An enzyme surface that mixes charged groups, aromatic rings and exposed backbone poses a problem of compromise: a partner must cover the nonpolar patches without leaving the polar groups unsatisfied. The surface here belonged to an N-acetylmuramoyl-L-alanine amidase from Bacteria candidate phyla, and the partner was a helical minibinder of 65 residues. Binding was never measured; every structure and outcome below was predicted by computation.

Target sequence, possibly one domain of the enzyme: MGVSQPGTLTVVIDAGHGGDDTGGIGVDNVTEKAIVLQIAHLIALESVNSPKIKILLTRSADQYLAPGERLARARGAQAFLSLHLNFSYDPRMRGITAVVPDKADPHTHALADALRARLISATKSPDLGTQTAPLWLRRLPIPAVQLNVGFITNPQEARQLAQLAYQKRIAQAIVAALEEFF

Starting binder: SLDEFAEIAYKRFLEMAKIRGQEKHISPKLTLESYKKFALKKFKSPEELDIFPGIGEVDDVNDYL

Here is the predicted structure of the unmutated complex.
Amino acid sequence: MGVSQPGTLTVVIDAGHGGDDTGGIGVDNVTEKAIVLQIAHLIALESVNSPKIKILLTRSADQYLAPGERLARARGAQAFLSLHLNFSYDPRMRGITAVVPDKADPHTHALADALRARLISATKSPDLGTQTAPLWLRRLPIPAVQLNVGFITNPQEARQLAQLAYQKRIAQAIVAALEEFF
Amino acid sequence: SLDEFAEIAYKRFLEMAKIRGQEKHISPKLTLESYKKFALKKFKSPEELDIFPGIGEVDDVNDYL
């Protein structure tokens, strides 16, 4: 018996910063804004063959969006992931962190943990855990997670993050986590 | 002390915003006292300032204010 396909799950991917907001700047003038946009595009590309996940981006170009506009572009989505990099005054710091809003429910925490687990497996980076913070994305009525997928201030990690192959591993891990979690 | 922590965190936040070219996006409502409330929710220990200085925080701080 043929049944209706269940609806796809729409996930919004938010590449942080953009435009006059470069985010962090690393060796060889790589910028956080460019790295996270490249990864966001690869997540969208990786999801093309997914029967479960539809990806929309808050920005697909080098442009600044204020938080209110990022929130508006998440209307109708079932989950929201904001992509960032970490900054440290210690250039030896490296690894991956997830950040969830204060008072995030257990479902949001589980999503963050699932994303971290897949990212750690794919990158072999140190796992810096899930933190809570008063994030602007707390205003979303859906699971919302910020992912810090490495340190722009670590020269080796910044160079890795600029490499297409490494970015693809990150994108594949994120889509796999979403397919598995939902 | 909490006051010393808040001053260090505030200075680091301002330095980070300057490094990132984000000074022009900082809310004019920001003060040391309003930042202190944000910092106490953001950082779980003073060591986080040195290892995980505030990241992406201009937008978060503005929204918190």
């Amino acid at each position: 018996m043929g049944v209706s396909q269940p609806g796809t799950l729409t996930v919004v991917i938010d590449a942080g910063h953009g435009g006059d907001d470069t985010g962090g700047i690393g060796v060889d003038n790589v910028t956080e804004k460019a790295i996270v946009l490249q990864i966001a595009h690869l997540i969208a590309l990786e999801s093309v063959n997914s029967p479960k996940i539809k990806i929309l981006l808050t920005r697909s170009a080098d442009q600044y969006l204020a938080p209110g506009e990022r929130l508006a572009r998440a209307r109708g989505a079932q989950a929201f992931l904001s992509l960032h990099l970490n900054f440290s005054y210690d250039p030896r710091m490296r690894g991956i962190t997830a950040v969830v809003p204060d008072k995030a429910d257990p479902h949001t925490h589980a999503l963050a943990d699932a994303l971290r687990a897949r990212l750690i497996s794919a990158t072999k980076s140190p796992d810096l855990g899930t933190q809570t913070a008063p994030l602007w994305l707390r205003r979303l009525p859906i699971p919302a997670v910020q992912l810090n997928v490495g340190f722009i201030t670590n020269p080796q990690e910044a160079r890795q993050l600029a490499q297409l192959a490494y970015q693809k591993r990150i994108a594949q891990a994120i889509v796999a986590a979403l397919e598995e979690f939902f | 002390s909490l006051d010393e922590f808040a001053e260090i965190a505030y200075k680091r936040f301002l330095e980070m915003a300057k490094i990132r070219g984000q000074e022009k996006h900082i809310s004019p409502k920001l003060t040391l006292e309003s930042y202190k409330k944000f910092a106490l929710k953001k950082f779980k220990s003073p060591e986080e300032l040195d290892i995980f200085p505030g990241i992406g925080e201009v937008d978060d701080v503005n929204d918190y204010l």

All substitutions were made in the binder. Each mutant was built on and compared with the reference, the best design up to that point.

D50K reversed a charge in the third helix, where the aspartate's backbone hydrogen-bonded to target S88. When binding was assessed, the mutant was predicted to bind far less strongly than the reference. No reliable pose emerged. Since lysine has the same backbone, the new charge or length seemed the likelier cause.

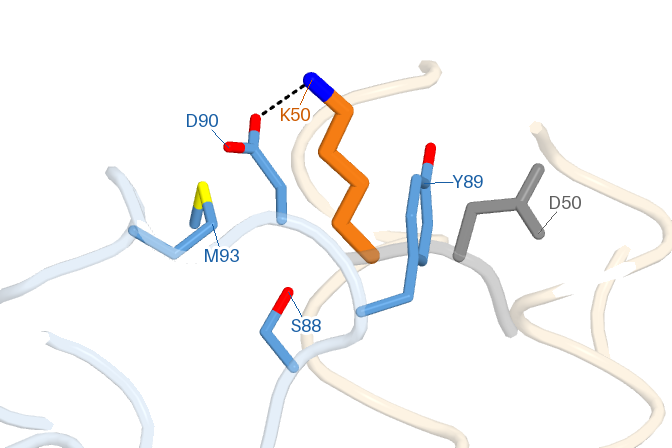
D50K beside target S88, Y89, D90 and M93, with the old side chain in gray, the new in orange and target residues in blue. Each close-up shows one of several predicted models, with close polar atoms joined by dashes; the text follows the consensus of the predictions, so the two can differ.

F52L+P53S+D60R replaced a phenylalanine lying against target L128 and F151, a proline against target F87, S88 and Y89, and an aspartate that touched target L135 and hydrogen-bonded to the backbone of W136. Together they greatly weakened the predicted association. The binder could not be placed with confidence, and no single substitution could be blamed.

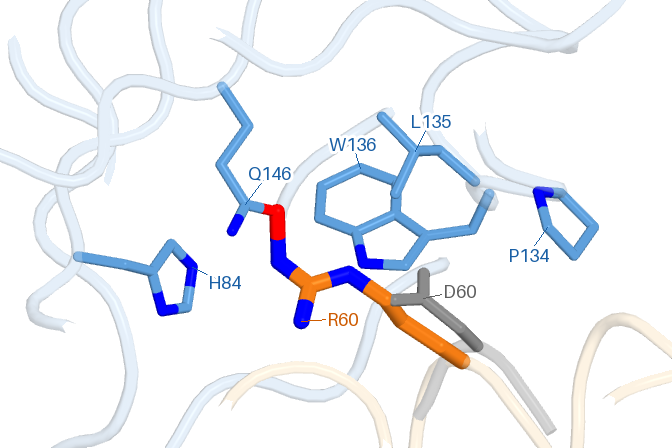
D60R with target H84, P134, L135, W136 and Q146.

E15K exchanged a first-helix glutamate that hydrogen-bonded to target Y89. Judged against the reference, the modelled hold was far looser. The pose was uncertain, and the charge reversal may have mattered more than the hydrogen bond itself.

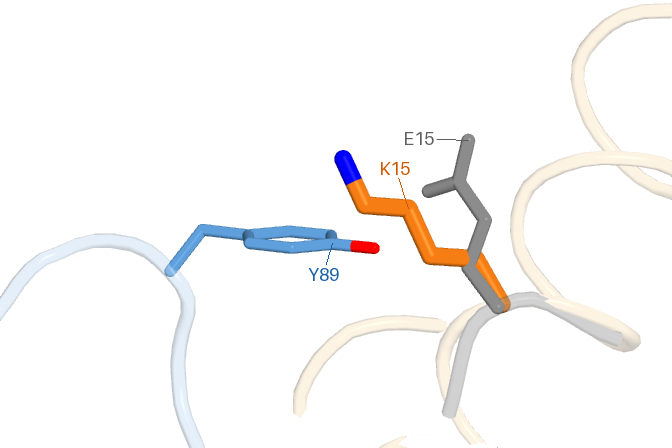
E15K with target Y89.

H25Y altered a loop histidine resting on target Y64. The complex was predicted to bind more tightly, and this mutant became the reference. The tyrosine kept the same partner, and its larger ring probably covered the target's aromatic side chain more fully.

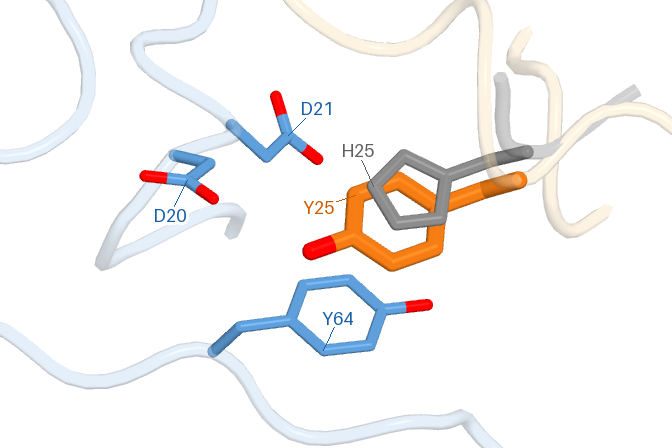
H25Y with target D20, D21 and Y64.

G21Y+Y25T+K41Y changed that tyrosine, a loop glycine grazing target D20 and D21, and a second-helix lysine that formed a salt bridge with target D102 and lay against P134. Affinity was expected to fall steeply. No dependable pose was found; crowding in the loop, the missing ring and the lost charge were all plausible causes.

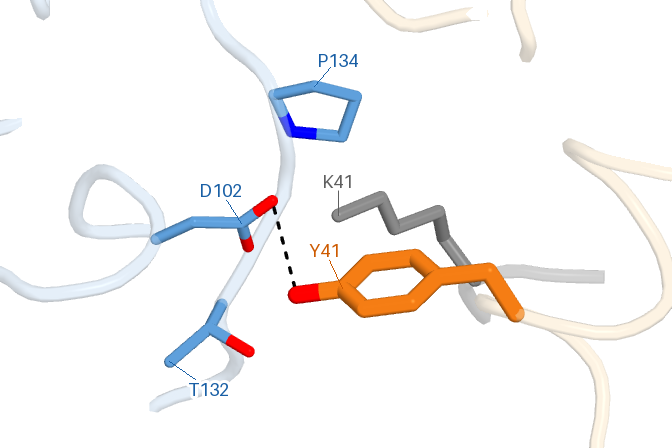
K41Y with target D102, T132 and P134.

Q22R+Y25L+F38Y replaced a loop glutamine hydrogen-bonded to target H17 and D21, the tyrosine on target Y64, and a second-helix phenylalanine on target P134. The mutant behaved in the prediction as a compromised binder. Binder R22 paired with target D21 and binder Y38 stayed on the proline, but L25 found no lasting partner and binder K24 lost its salt bridge to target D20. The cost therefore seemed to lie in the loop.

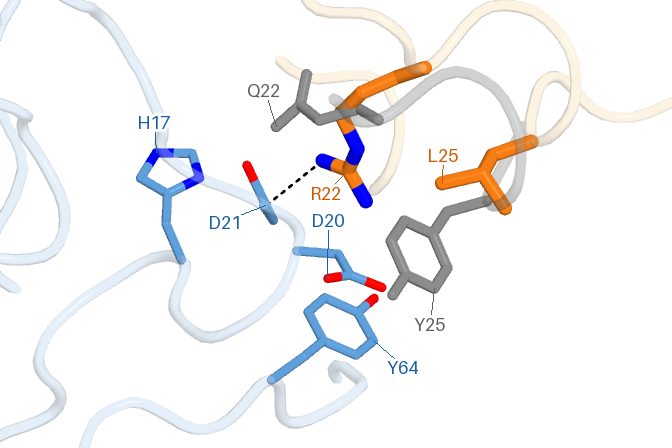
Q22R and Y25L with target H17, D20, D21 and Y64.

F38M+D50N+I51M altered the ring on target P134, the aspartate near target S88 and a third-helix isoleucine touching target M93. This mutant was predicted to bind less strongly than the reference. The binder shifted, and none of the new residues held a stable contact. Flexible methionines may have located it less well than a ring and a branched chain.

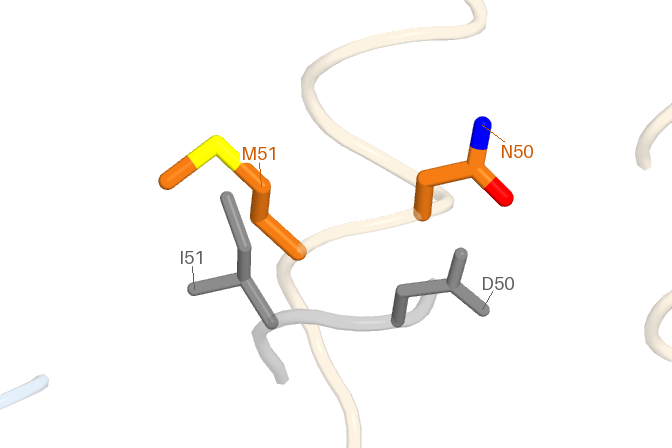
I51M and D50N, with the old binder overlaid on the new pose and no target residue near enough to draw.

I19E+K42H+E57D changed three marginal contacts: a first-helix isoleucine skimming target T22 and I25, a second-helix lysine skimming target T132, A133 and P134, and a loop glutamate uncomfortably near the like charge of target E32. The combination strengthened the computed association and became the reference. Binder H42 hydrogen-bonded to target D102 and packed against P134, while binder E19 and D57 made only glancing contacts. The fourth helix gained interactions with target Y64 and R138, although the hydrogen bonds from binder E15 and D50 disappeared. Both the histidine's fit and relief of repulsion could have helped, but neither was isolated.

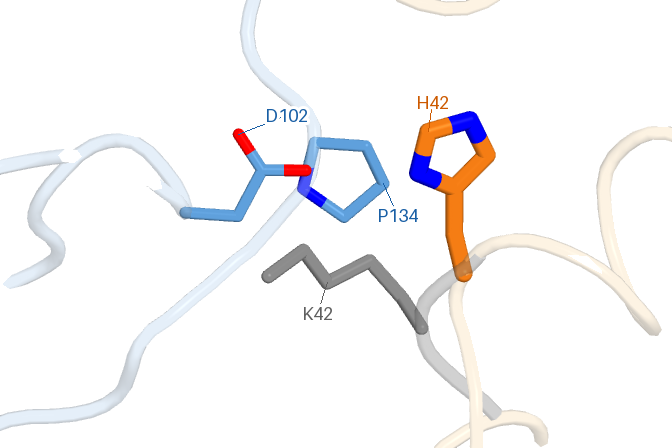
K42H with target D102 and P134, the old binder overlaid on the new pose.

Y25H restored the original histidine in place of a tyrosine that now spanned target D20, D21 and Y64. The predicted hold was looser than that of the reference. Histidine still touched target Y64 and made a hydrogen bond to D20, but two hydrogen bonds from the fourth helix were lost. Broad coverage apparently counted for more here than a new polar contact.

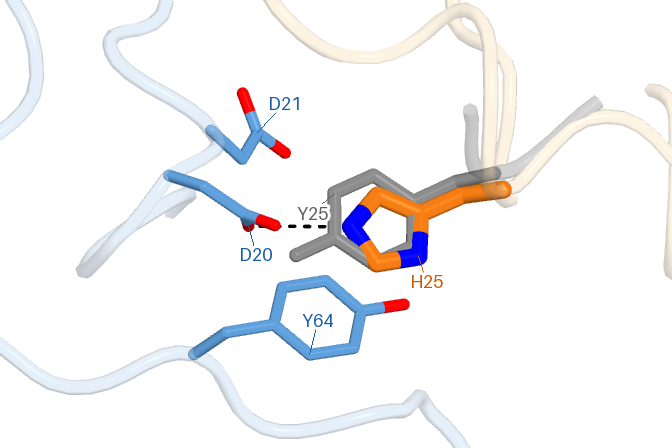
Y25H with target D20, D21 and Y64.

D63R replaced a fourth-helix aspartate that lay against target W136 and formed salt bridges with R138 and R139. The complex was modelled as binding far less tightly. No credible pose remained, probably because attraction to the two target arginines had become repulsion.

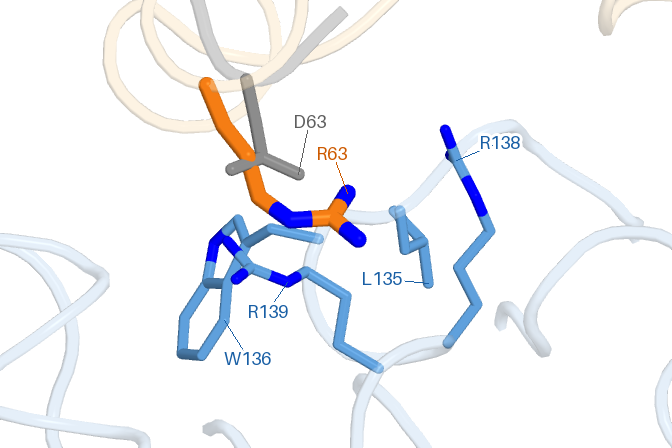
D63R with target L135, W136, R138 and R139.

F52H changed a third-helix ring that, in this reference, rested on target P134. Affinity was predicted to decrease. The histidine left the proline and only brushed target N86, F87 and Q131, suggesting that a smaller, more polar ring suited this nonpolar contact poorly.

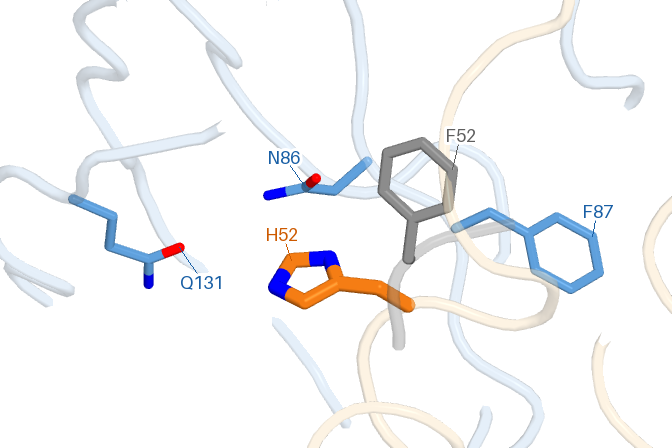
F52H with target N86, F87 and Q131, the old binder overlaid on the new pose.

M16F+I55L+D57E replaced a methionine lying on target F87 and Y89, an isoleucine that touched target V99 and hydrogen-bonded through its backbone to Q146, and the aspartate skirting target H17 and H84. The mutant was computed to be a severely compromised binder. Its placement was unresolved, so the contacts offered no explanation for the cost of these fairly conservative changes.

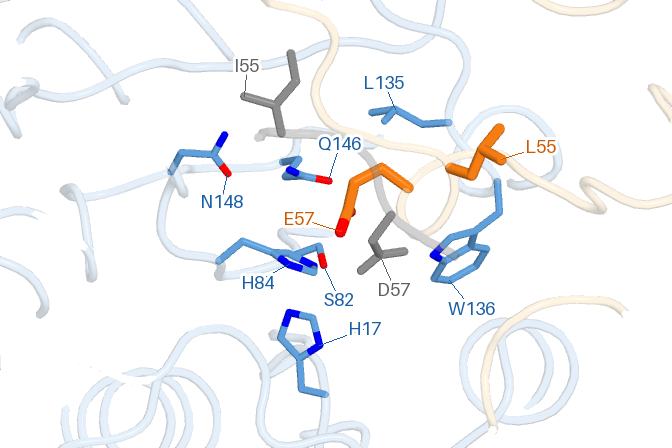
D57E and I55L with target H17, H84, L135, W136, Q146 and N148, the mutant overlaid on the earlier pose.

E15Q+D59Y+Y64T altered a glutamate now without a regular partner and two fourth-helix residues. Binder D59 had hydrogen-bonded to target Y64 and touched P67, despite the like charge of target D21 nearby. Binder Y64 had covered target P134, L135 and R138, hydrogen-bonding to the latter two. Predicted binding was far weaker than for the reference. No trustworthy pose resulted, and the loss of those fourth-helix contacts was a likely cause.

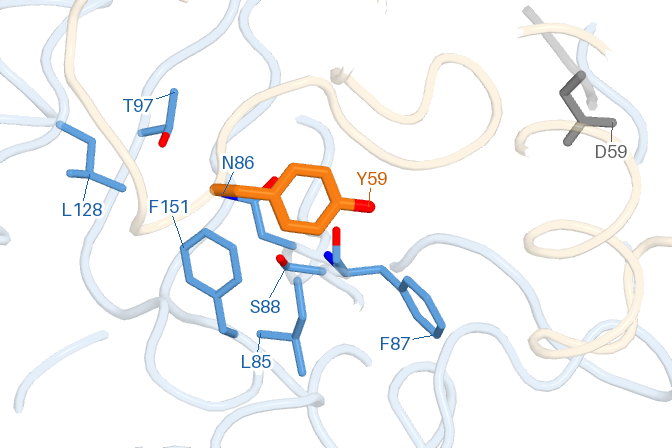
D59Y with target L85, N86, F87, S88, T97, L128 and F151, the mutant overlaid on the earlier pose.

E19L+Y25F+Y64I removed polar groups from the glutamate grazing target I25 and F87, the loop tyrosine on target D20, D21 and Y64, and the tyrosine reaching target L135 and R138. This sharply weakened the modelled association. Binder L19 settled on target F87 and binder F25 kept the tyrosine's partners, but binder I64 retained only target P134. The contacts pointed to position 64, although the substitutions were not separated.

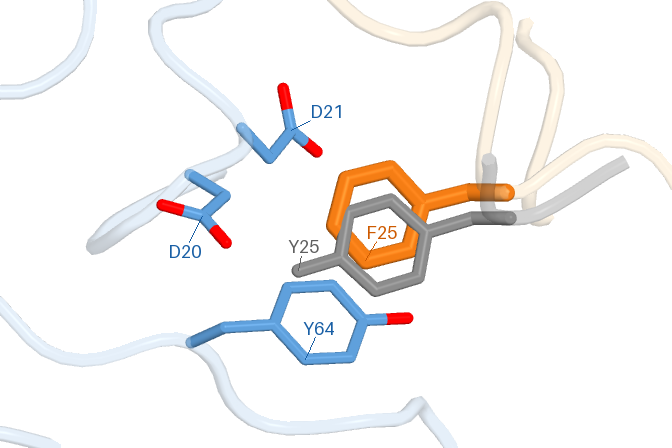
Y25F with target D20, D21 and Y64.

Q22R, on its own, replaced the glutamine hydrogen-bonded to target H17 and D21. The expected hold was looser than that of the reference. Arginine formed a salt bridge with target D21 and reached target Y64, but the bond to H17 went, as did one from the backbone of binder R20 to target T22. Glutamine's shorter amide, which can both donate and accept hydrogen bonds, apparently fitted better than a complementary charge.

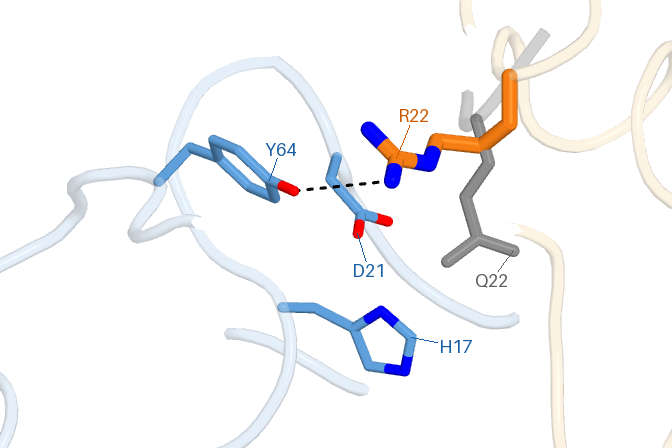
Q22R with target H17, D21 and Y64.

F43H+F52H+D59E changed two phenylalanines on target P134 and lengthened the aspartate beside target Y64 and P67. The complex was predicted to bind much less tightly and had no well-defined pose. F52H alone had cost less, so the other substitutions presumably added to the damage, perhaps by further stripping the proline's nonpolar cover.

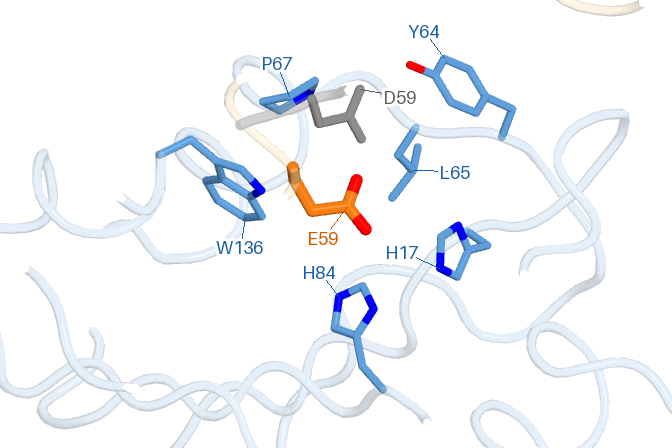
D59E with target H17, Y64, L65, P67, H84 and W136.

K24Y+F38Y+Y64I replaced the loop lysine paired with target D20, a ring on target P134, and the tyrosine bonded to target L135 and R138. A large drop in affinity was predicted. The binder found no convincing position. Every mutant lacking the binder's Y64 had fared very badly in the predictions, though each also carried other substitutions.

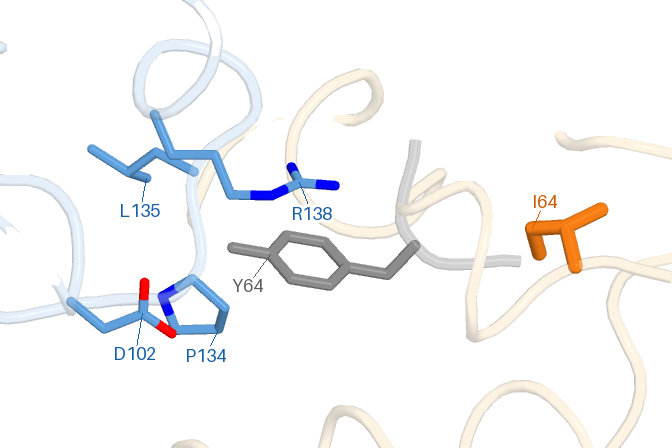
Y64I with target D102, P134, L135 and R138, the mutant overlaid on the earlier pose.

E15P+H42L+G54W altered the unpartnered glutamate, the histidine on target D102 and P134, and a third-helix glycine that made a backbone-to-backbone hydrogen bond with target F87. The mutant was modelled as a badly compromised binder. The pose moved: binder L42 lay on target A133, binder W54 on target A133 and L135, and binder P15 only grazed target Y89. Contacts with target R138 were lost. Tryptophan may have prevented the close approach that glycine allowed, and proline may have distorted the first helix.

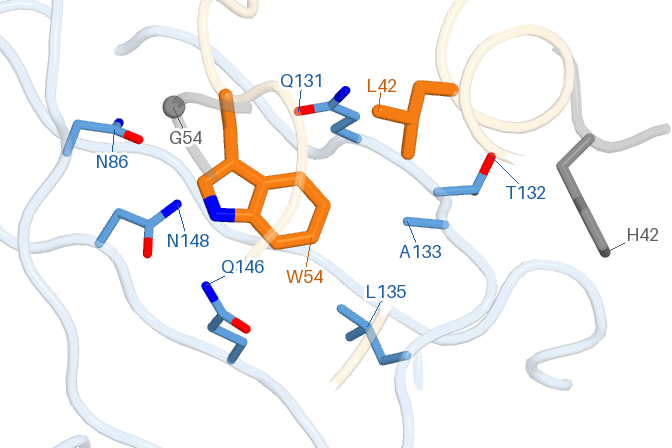
G54W and H42L with target N86, Q131, T132, A133, L135, Q146 and N148.

The best design overall carried H25Y and I19E+K42H+E57D. It was predicted to bind far better than the starting binder, with a confidently modelled interface.

Final binder: SLDEFAEIAYKRFLEMAKERGQEKYISPKLTLESYKKFALKHFKSPEELDIFPGIGDVDDVNDYL

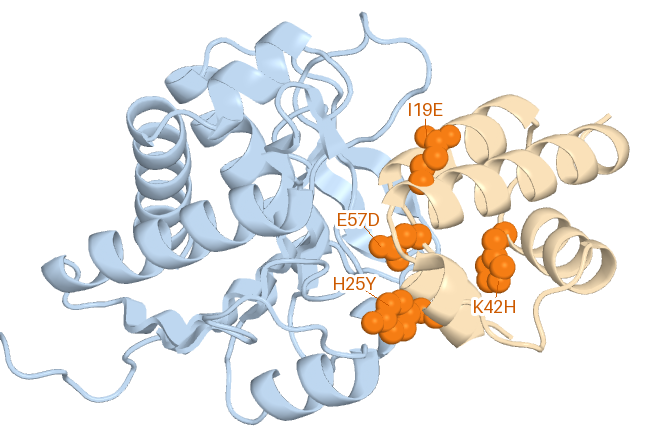
The final complex, with the target pale blue, the binder pale orange and the side chains that differ from the start shown as orange spheres.

For this target, the predictions favored rings gathered around target P134, supplied by binder F38, H42, F43, F52 and Y64, with the histidine also bonding to target D102. Target R138 and R139 called for an acid at binder position 63, supported by binder Y64 and by binder D60 on the backbone of target W136. Around target H17, D20, D21 and Y64, the preferred binder loop offered glutamine at 22 and tyrosine at 25, alongside lysine at 24. Binder M16, R20, G54, I55 and D59 completed the modelled interface, though none was varied alone.

The predictions argued against positive charge at binder positions 15, 50 and 63, arginine at 22, and histidine at 25 or 52. Less directly, they discouraged bulk at 54 and the loss of tyrosine at 64. A new salt bridge or hydrogen bond did not reliably improve predicted binding when it displaced a side chain that already fitted.